Scientist: The target is a HEPN domain-containing protein from Sulfobacillus thermosulfidooxidans: MRERFSMNDPVKMWRAYAQEDLDVARHAVSVGWLNSACFHAQQCGEKWLKALLTYYGQPVPRSHDLDYLADLVEPFAKNVGDIREATLVLTEYAVSSRYPSPLEIDVDEAAQAVSYAQQIQEWAEVHLARSAD

The starting binder is a nanobody: QVQLQESGGGLVQAGGSLRLSCAASGSISSIKIMGWYRQAPGKEREFVAGITSRGSAIYADSVKGRFTISRDNDTVYLQMNSLKPEDTAVYYCAAAFSFFIRRRSRVDYWGQGTQVTVSS

Here is the predicted structure of the unmutated complex.
């Protein structure tokens, strides 16, 4: 497989930061930091969608709305429907998880948020891997 | 307050089709997603489908490919094709202030329910 990008590639940087967020989110679930888990799950999904926008040579907006970011990626990617639920749910954690909230996030909800982030990551990686061919 | 009124339930043979409607009224500006749950006798109410005002749809795995949710302004429709006896349930319209409508605890408003019965 041909290398798509150099060491200074912004796409490579977005991917690395997104993976870091996913790792943090998983750990946060394991130690009971459930708001933090959901926040980092949202950040993982956001960074993957921005990685794809960068990869396709598109502007990267300053948005935390993952469903909107998915719309921007859709003309260039396949099967965006596979991540629509993930993008809708994760968007809610961009703001509410950063501030005190009366709603409690239980462990099952936080685990689901991490799973949604992983779904976006796996979907995005397929698109980056196949473009060389 | 939000009011949700379902219609379109009934009796149908297995393999048949039905279309449910849910009209929303009242203070609906804060609703992010509307959809459908169902409750079979002796079972817990379970998620079926949801749709946002922008048309993004989500489905329970058990209905994917057979059910289609759609929306026209404040009315949401559930087209139910290839019906099976296990689809027999009371179907409830649901509305939520959060996109996480798949979780029953996140539903903010419920309709009265409409019976769907699928005979073999």
């Amino acid at each position: 497989m041909r290398e798509r990008f150099s060491m200074n590639d912004p796409v490579k940087m977005w991917r690395a930061y997104a993976q870091e967020d996913l790792d943090v989110a998983r750990h946060a679930v394991s130690v009971g930091w459930l708001n933090s888990a959901c926040f980092h799950a949202q950040q993982c999904g956001e960074k993957w969608l921005k990685a794809l926008l960068t990869y396709y040579g598109q502007p990267v907006p300053r948005s935390h709305d993952l469903d909107y970011l998915a719309d921007l990626v859709e003309p260039f990617a396949k099967n965006v429907g596979d991540i629509r639920e993930a993008t809708l749910v994760l968007t809610e954690y961009a703001v509410s998880s950063r501030y005190p909230s009366p709603l409690e996030i239980d462990v099952d909800e936080a685990a689901q948020a991490v799973s949604y982030a992983q779904q976006i990551q796996e979907w995005a990686e397929v698109h980056l891997a196949r473009s060389a061919d | 307050q939000v009011q949700l009124q379902e219609s379109g339930g009934g009796l149908v043979q297995a393999g048949g089709s039905l279309r449910l409607s849910c009209a929303a009224s009242g203070s609906i500006s804060s609703i992010k997603i509307m959809g459908w749950y169902r409750q079979a006798p002796g079972k817990e109410r379970e998620f079926v489908a949801g749709i946002t005002s922008r048309g993004s749809a989500i489905y329970a795995d058990s209905v994917k490919g057979r059910f289609t949710i759609s929306r026209d302004n404040d009315t949401v429709y559930l087209q139910m094709n290839s019906l099976k006896p296990e689809d027999t349930a009371v179907y409830y319209c649901a509305a939520a202030f959060s996109f996480f409508i798949r979780r029953r605890s996140r539903v903010d408003y419920w309709g009265q329910g409409t019976q769907v019965t699928v005979s073999s």

Where do they meet?

Colleague: On an acidic, mostly helical surface, where target D67, D71, E85, E92, D106 and E109 accompany a hydrophobic patch at L88 and V89. The binder mainly uses CDR2 and CDR3, numbered here sequentially along the chain. Every structure and binding outcome is computed, not measured.

Scientist: Binder I58 rests against target E85, and binder R106 forms a salt bridge with target E109. How do I58R and R106K affect the design?

Colleague: The variant probably underperforms the start by a wide margin. Its placement is too uncertain to assign contacts, though arginine may fit poorly in isoleucine's place.

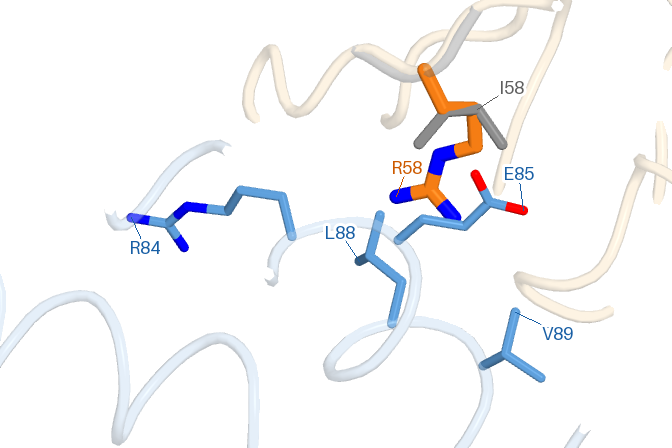
I58R is overlaid on the earlier pose near target R84, E85 and L88, with the old side chain gray, the new orange and target residues blue. Throughout, dashed lines are the polar contacts of just the one model drawn; some don't hold up in repeat predictions, and the text doesn't count them.

Scientist: Binder F99 touches target L88 and E92, and binder F100 touches target V89, E109, Q112 and Y116. With F99Y and F100L, would binding stay the same?

Colleague: No, it is predicted to increase, so this becomes the working design. Y99 keeps both contacts and adds a backbone hydrogen bond to target E92. L100 meets target V89 and E92, and binder S98 now touches E92 too. The loop may seat better, though neither mutation can take sole credit.

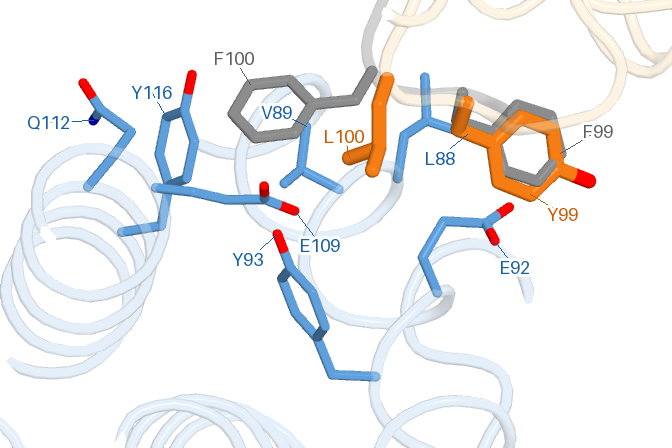
F99Y and F100L are shown with target L88, V89, E92 and Y116.

Scientist: Binder S98 lies against target E92, and binder R102 packs and pairs with target E85. What is expected from S98P and R102V?

Colleague: Binding is likely much impaired. P98 still touches target E92, but V102 only grazes target V89, and binder K32 loses its salt bridge to E92. Losing two charge pairs may explain it.

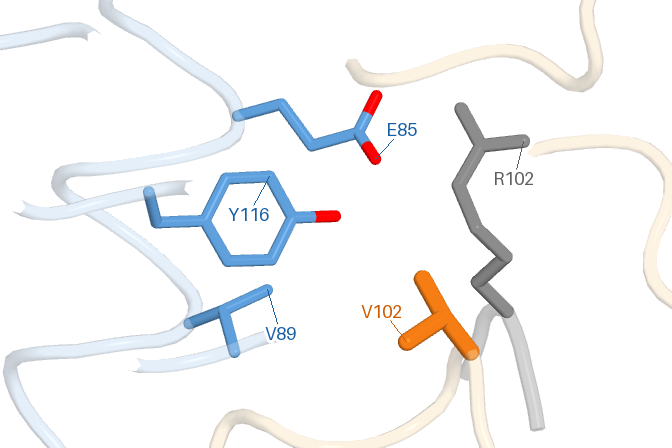
R102V is shown with target E85, V89 and Y116.

Scientist: In CDR2, R54 forms salt bridges with target D67 and D71. Does R54H, with S98Y beside target E92, raise binding?

Colleague: It doesn't; predicted binding falls sharply. H54 has no lasting contact, Y98 touches target E92 and L103, and binder L100 shifts from target E92 to E109. The bulky tyrosine may displace the loop, and the lost bridges may contribute.

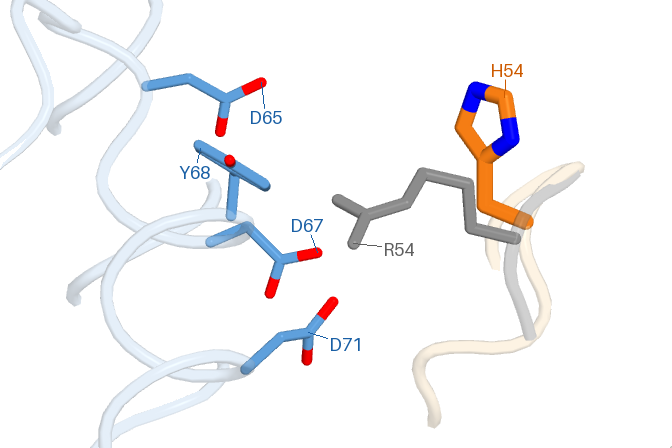
R54H is shown with target D67, Y68 and D71.

Scientist: Binder Y59 has no stable contact. Is a variant with Y59D and S98D, again beside target E92, worse?

Colleague: Yes, it is predicted to be worse. D59 stays unengaged, while D98 lies against target E92, where the like charges plausibly repel.

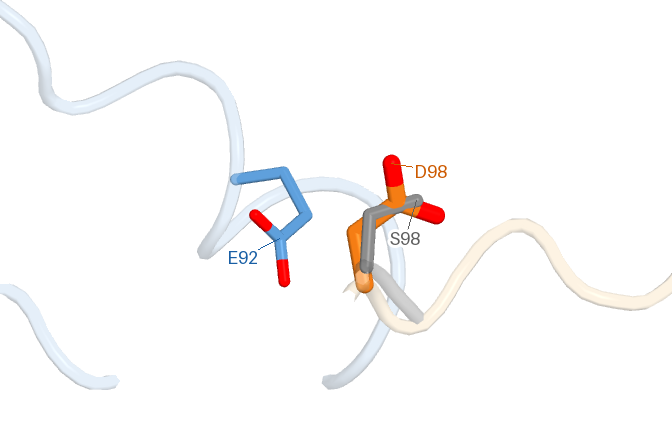
S98D is shown with target E92.

Scientist: In CDR3, F97 has no regular partner, while R103 pairs with target D106 and touches target E109. What's the likely effect of F97Q and R103K?

Colleague: Likely a gain in binding, and both join the working design. Q97 remains unengaged, but K103 bridges to both target D106 and E109. Lysine's shorter reach may suit these acids, although Q97 could help indirectly.

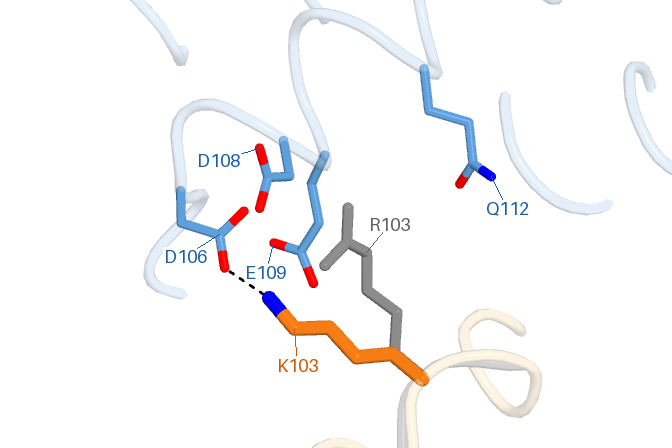
R103K is shown with target D106 and E109.

Scientist: K32 in CDR1 pairs with target E92, which binder S98 also touches. How do K32S and S98D fare?

Colleague: They probably fall far below the working design. S32 loses the bridge and D98 hardly reaches E92. Binder T52 and Y99 leave target L88, and binder K103 leaves target D106. Removing a positive charge while adding a negative one near E92 may unsettle the whole interface.

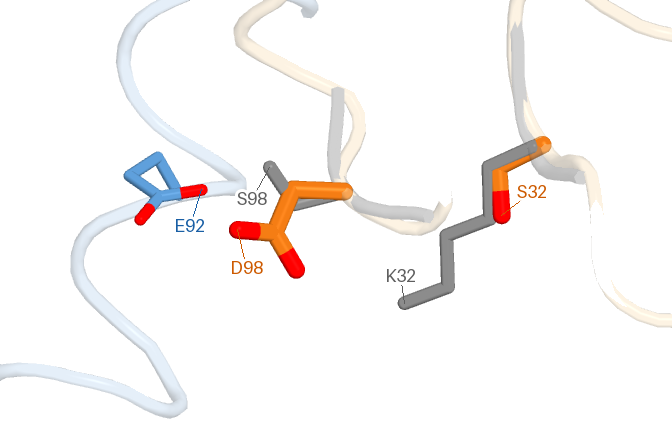
K32S and S98D are shown near target E92, with the old binder overlaid on the new pose.

Scientist: Binder S29 has no consistent contact. With S29D, plus S98N next to target E92, would binding stay the same?

Colleague: Yes, it is expected to stay about level, and neither is kept. D29 remains off the target and N98 preserves the E92 contact, suggesting that a modest, neutral polar residue fits there.

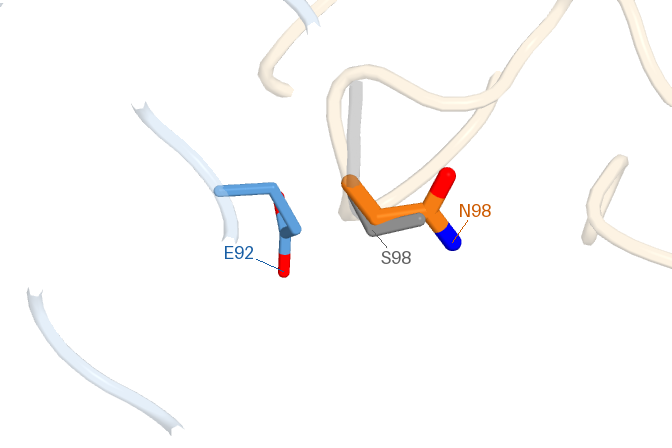
S98N is shown with target E92.

Scientist: Neither A96 nor R104 in CDR3 steadily touches the target. What is expected from A96L and R104L?

Colleague: Binding is likely improved, and both enter the working design. Neither leucine engages the target, so direct contacts don't explain it. Binder I58 gains target R84 and L88, and binder I101 gains target E85, although binder K103 loses its bridge to target E109. A change in loop shape may be responsible.

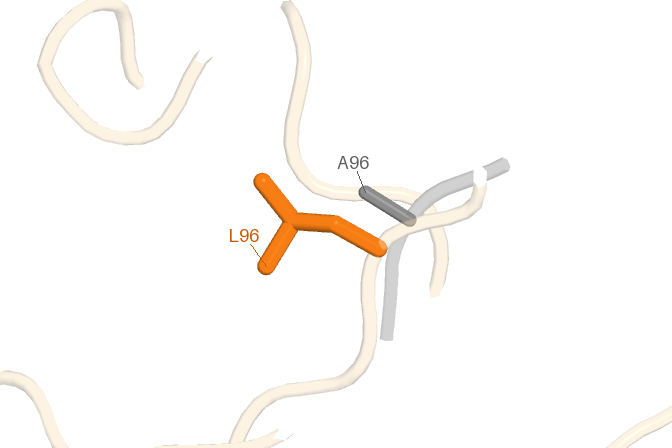
A96L is shown, with no target residue close enough to draw.

Scientist: Binder R54 pairs with target D67 and D71, and binder Y99 sits on target L88 and E92. Do R54S and Y99N raise binding?

Colleague: They don't; predicted binding is about flat, so the working design stands. S54 just brushes D67. N99 keeps the L88 contact and the backbone bond to E92, and adds a hydrogen bond to L88's backbone. Either that compensates, or the lost bridges matter little.

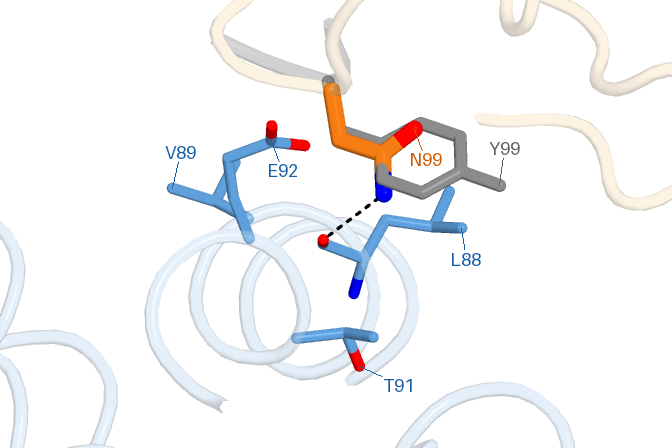
Y99N is shown with target L88, V89, T91 and E92.

Scientist: Starting from those same contacts, is a variant with R54W and Y99W worse?

Colleague: Yes, far worse in the prediction. W54 trades the bridges for a hydrogen bond to target D67. W99 touches target L88, V89 and E92 and hydrogen-bonds to E92, but binder S98 and L100 lose E92, and binder I58 loses target R84. The large rings may push neighbours away.

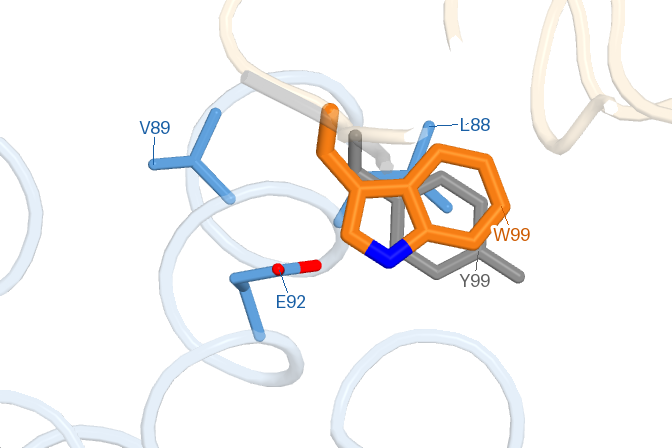
Y99W is shown with target L88, V89 and E92.

Scientist: Binder I58 spans target R84, E85 and L88. What's the likely effect of I58S, with Y99M over target L88 and E92?

Colleague: Likely a large loss in binding. S58 offers only a hydrogen bond to E85. M99 retains tyrosine's contacts, but binder S98 and L100 leave E92. Lost isoleucine packing is a plausible cause, though the mutations aren't separated.

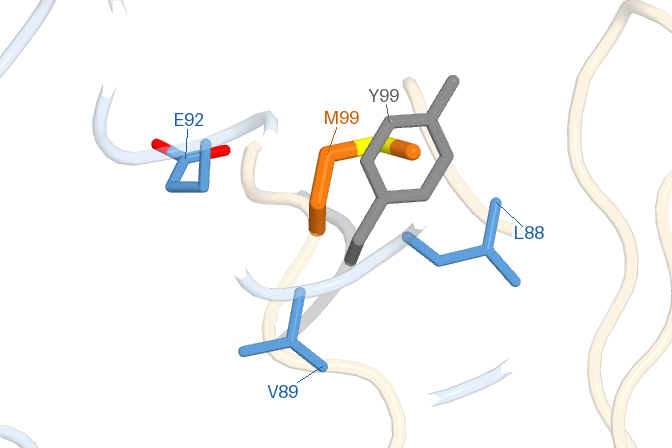
Y99M is shown with target L88, V89 and E92.

Scientist: Binder L100 now touches target E92, Y93 and L103, and binder I101 touches target E85. How do L100I and I101F compare?

Colleague: They probably match the working design, and aren't kept. I100 loses target L103, while F101 adds target V89 and binder Y99 adds target T91. These packing changes may cancel.

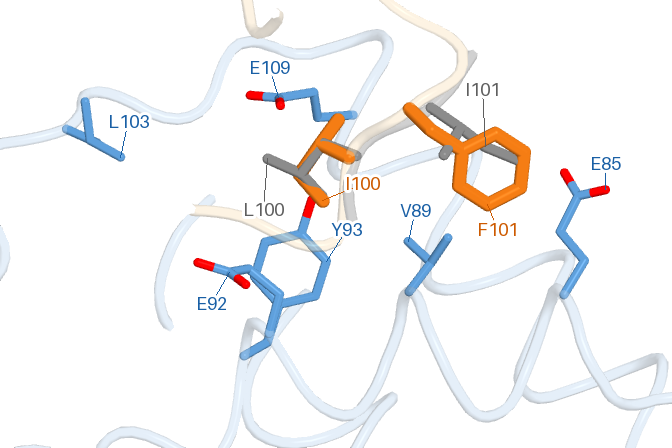
L100I and I101F are shown with target E85, V89, E92, Y93 and L103.

Scientist: S56 in CDR2 hydrogen-bonds to target D67. With S56G, plus S98A beside target E92, would binding hold steady?

Colleague: No, it is predicted to drop steeply. G56 loses that bond. A98 still touches E92, but binder Y99 loses its backbone bond there, and binder L100 its contact. Binder K103 regains its bridge to target E109, apparently not enough. Either serine's hydroxyl may help position the loops.

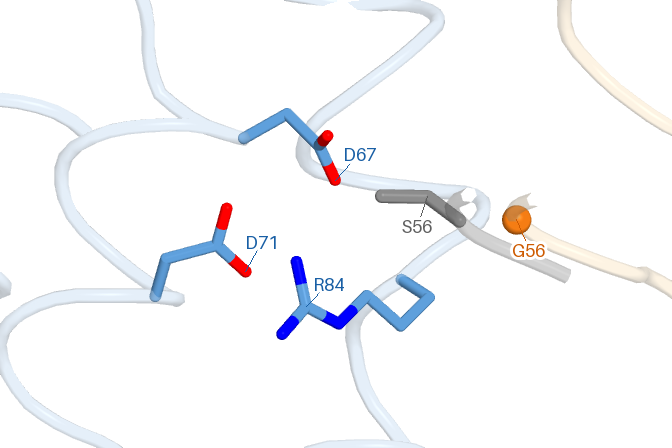
S56G is shown with target D67, D71 and R84.

Scientist: What is expected from R54S and Y99P, replacing the arginine at target D67 and D71 and the tyrosine at target L88 and E92?

Colleague: Binding is likely impaired. S54 only skims D67. P99 touches target L88, V89 and E92 but lacks the backbone bond, and binder S98 and L100 leave E92. Since R54S is tolerated alongside Y99N, proline is implicated, perhaps because it has no backbone NH to donate.

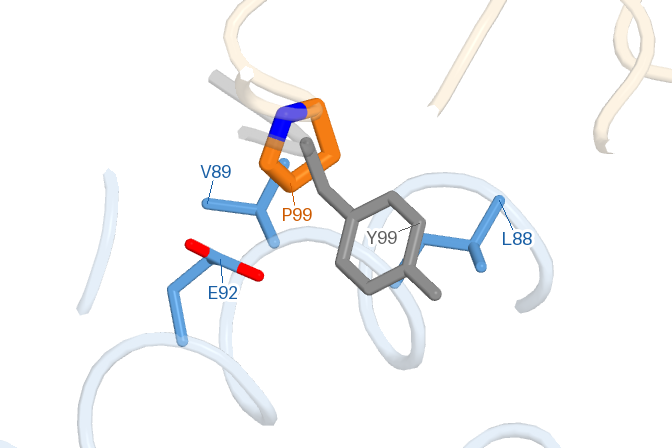
Y99P is shown with target L88, V89 and E92.

Scientist: Binder I101 touches target E85, and binder K103 pairs with target D106 and leans on target E109. Do I101V and K103Q raise binding?

Colleague: They don't; they lower predicted binding. V101 scarcely reaches E85, and Q103 loses the bridge, merely grazing target E109 and Q112. Binder S98 and L100 also leave target E92. Shorter reach and lost charge could both contribute.

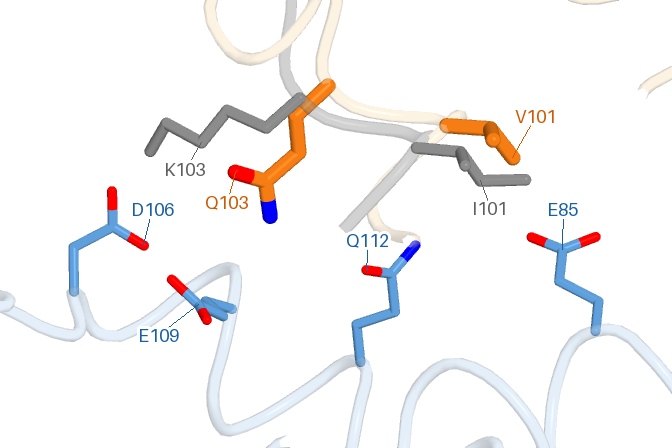
I101V and K103Q are shown with target E85, D106, E109 and Q112.

Scientist: Which design is best overall?

Colleague: The one carrying A96L, F97Q, F99Y, F100L, R103K and R104L, predicted to be far better than the start, with a confidently modelled interface: QVQLQESGGGLVQAGGSLRLSCAASGSISSIKIMGWYRQAPGKEREFVAGITSRGSAIYADSVKGRFTISRDNDTVYLQMNSLKPEDTAVYYCAALQSYLIRKLSRVDYWGQGTQVTVSS

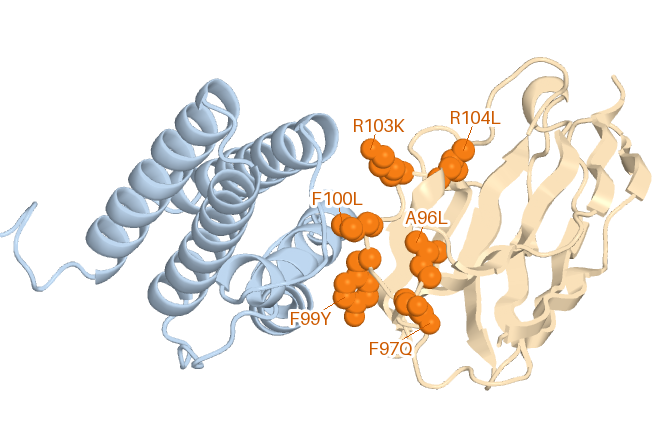
The final complex shows the target pale blue, the binder pale orange and the changed side chains as orange spheres.

Scientist: What does this target want from a binder?

Colleague: The predictions favor positive side chains facing its acids: binder K32 at target E92, binder R102 at target E85, binder K103 at target D106 and binder R106 at target E109. Binder R54 pairs with target D67 and D71, but appears replaceable in at least one setting.

They also favor hydrophobic packing from binder I58, L100 and I101, a hydrogen bond from binder S56 to target D67, and a small, neutral polar residue at binder position 98. Binder position 99 should cover target L88 and keep its backbone bond to target E92, as tyrosine and asparagine do.

They disfavor variants that put acid beside target E92, proline at binder 98 or 99, tyrosine at 98, tryptophan at 99, or a polar replacement at 58. Because the mutations come in pairs, these single-position preferences remain inferences.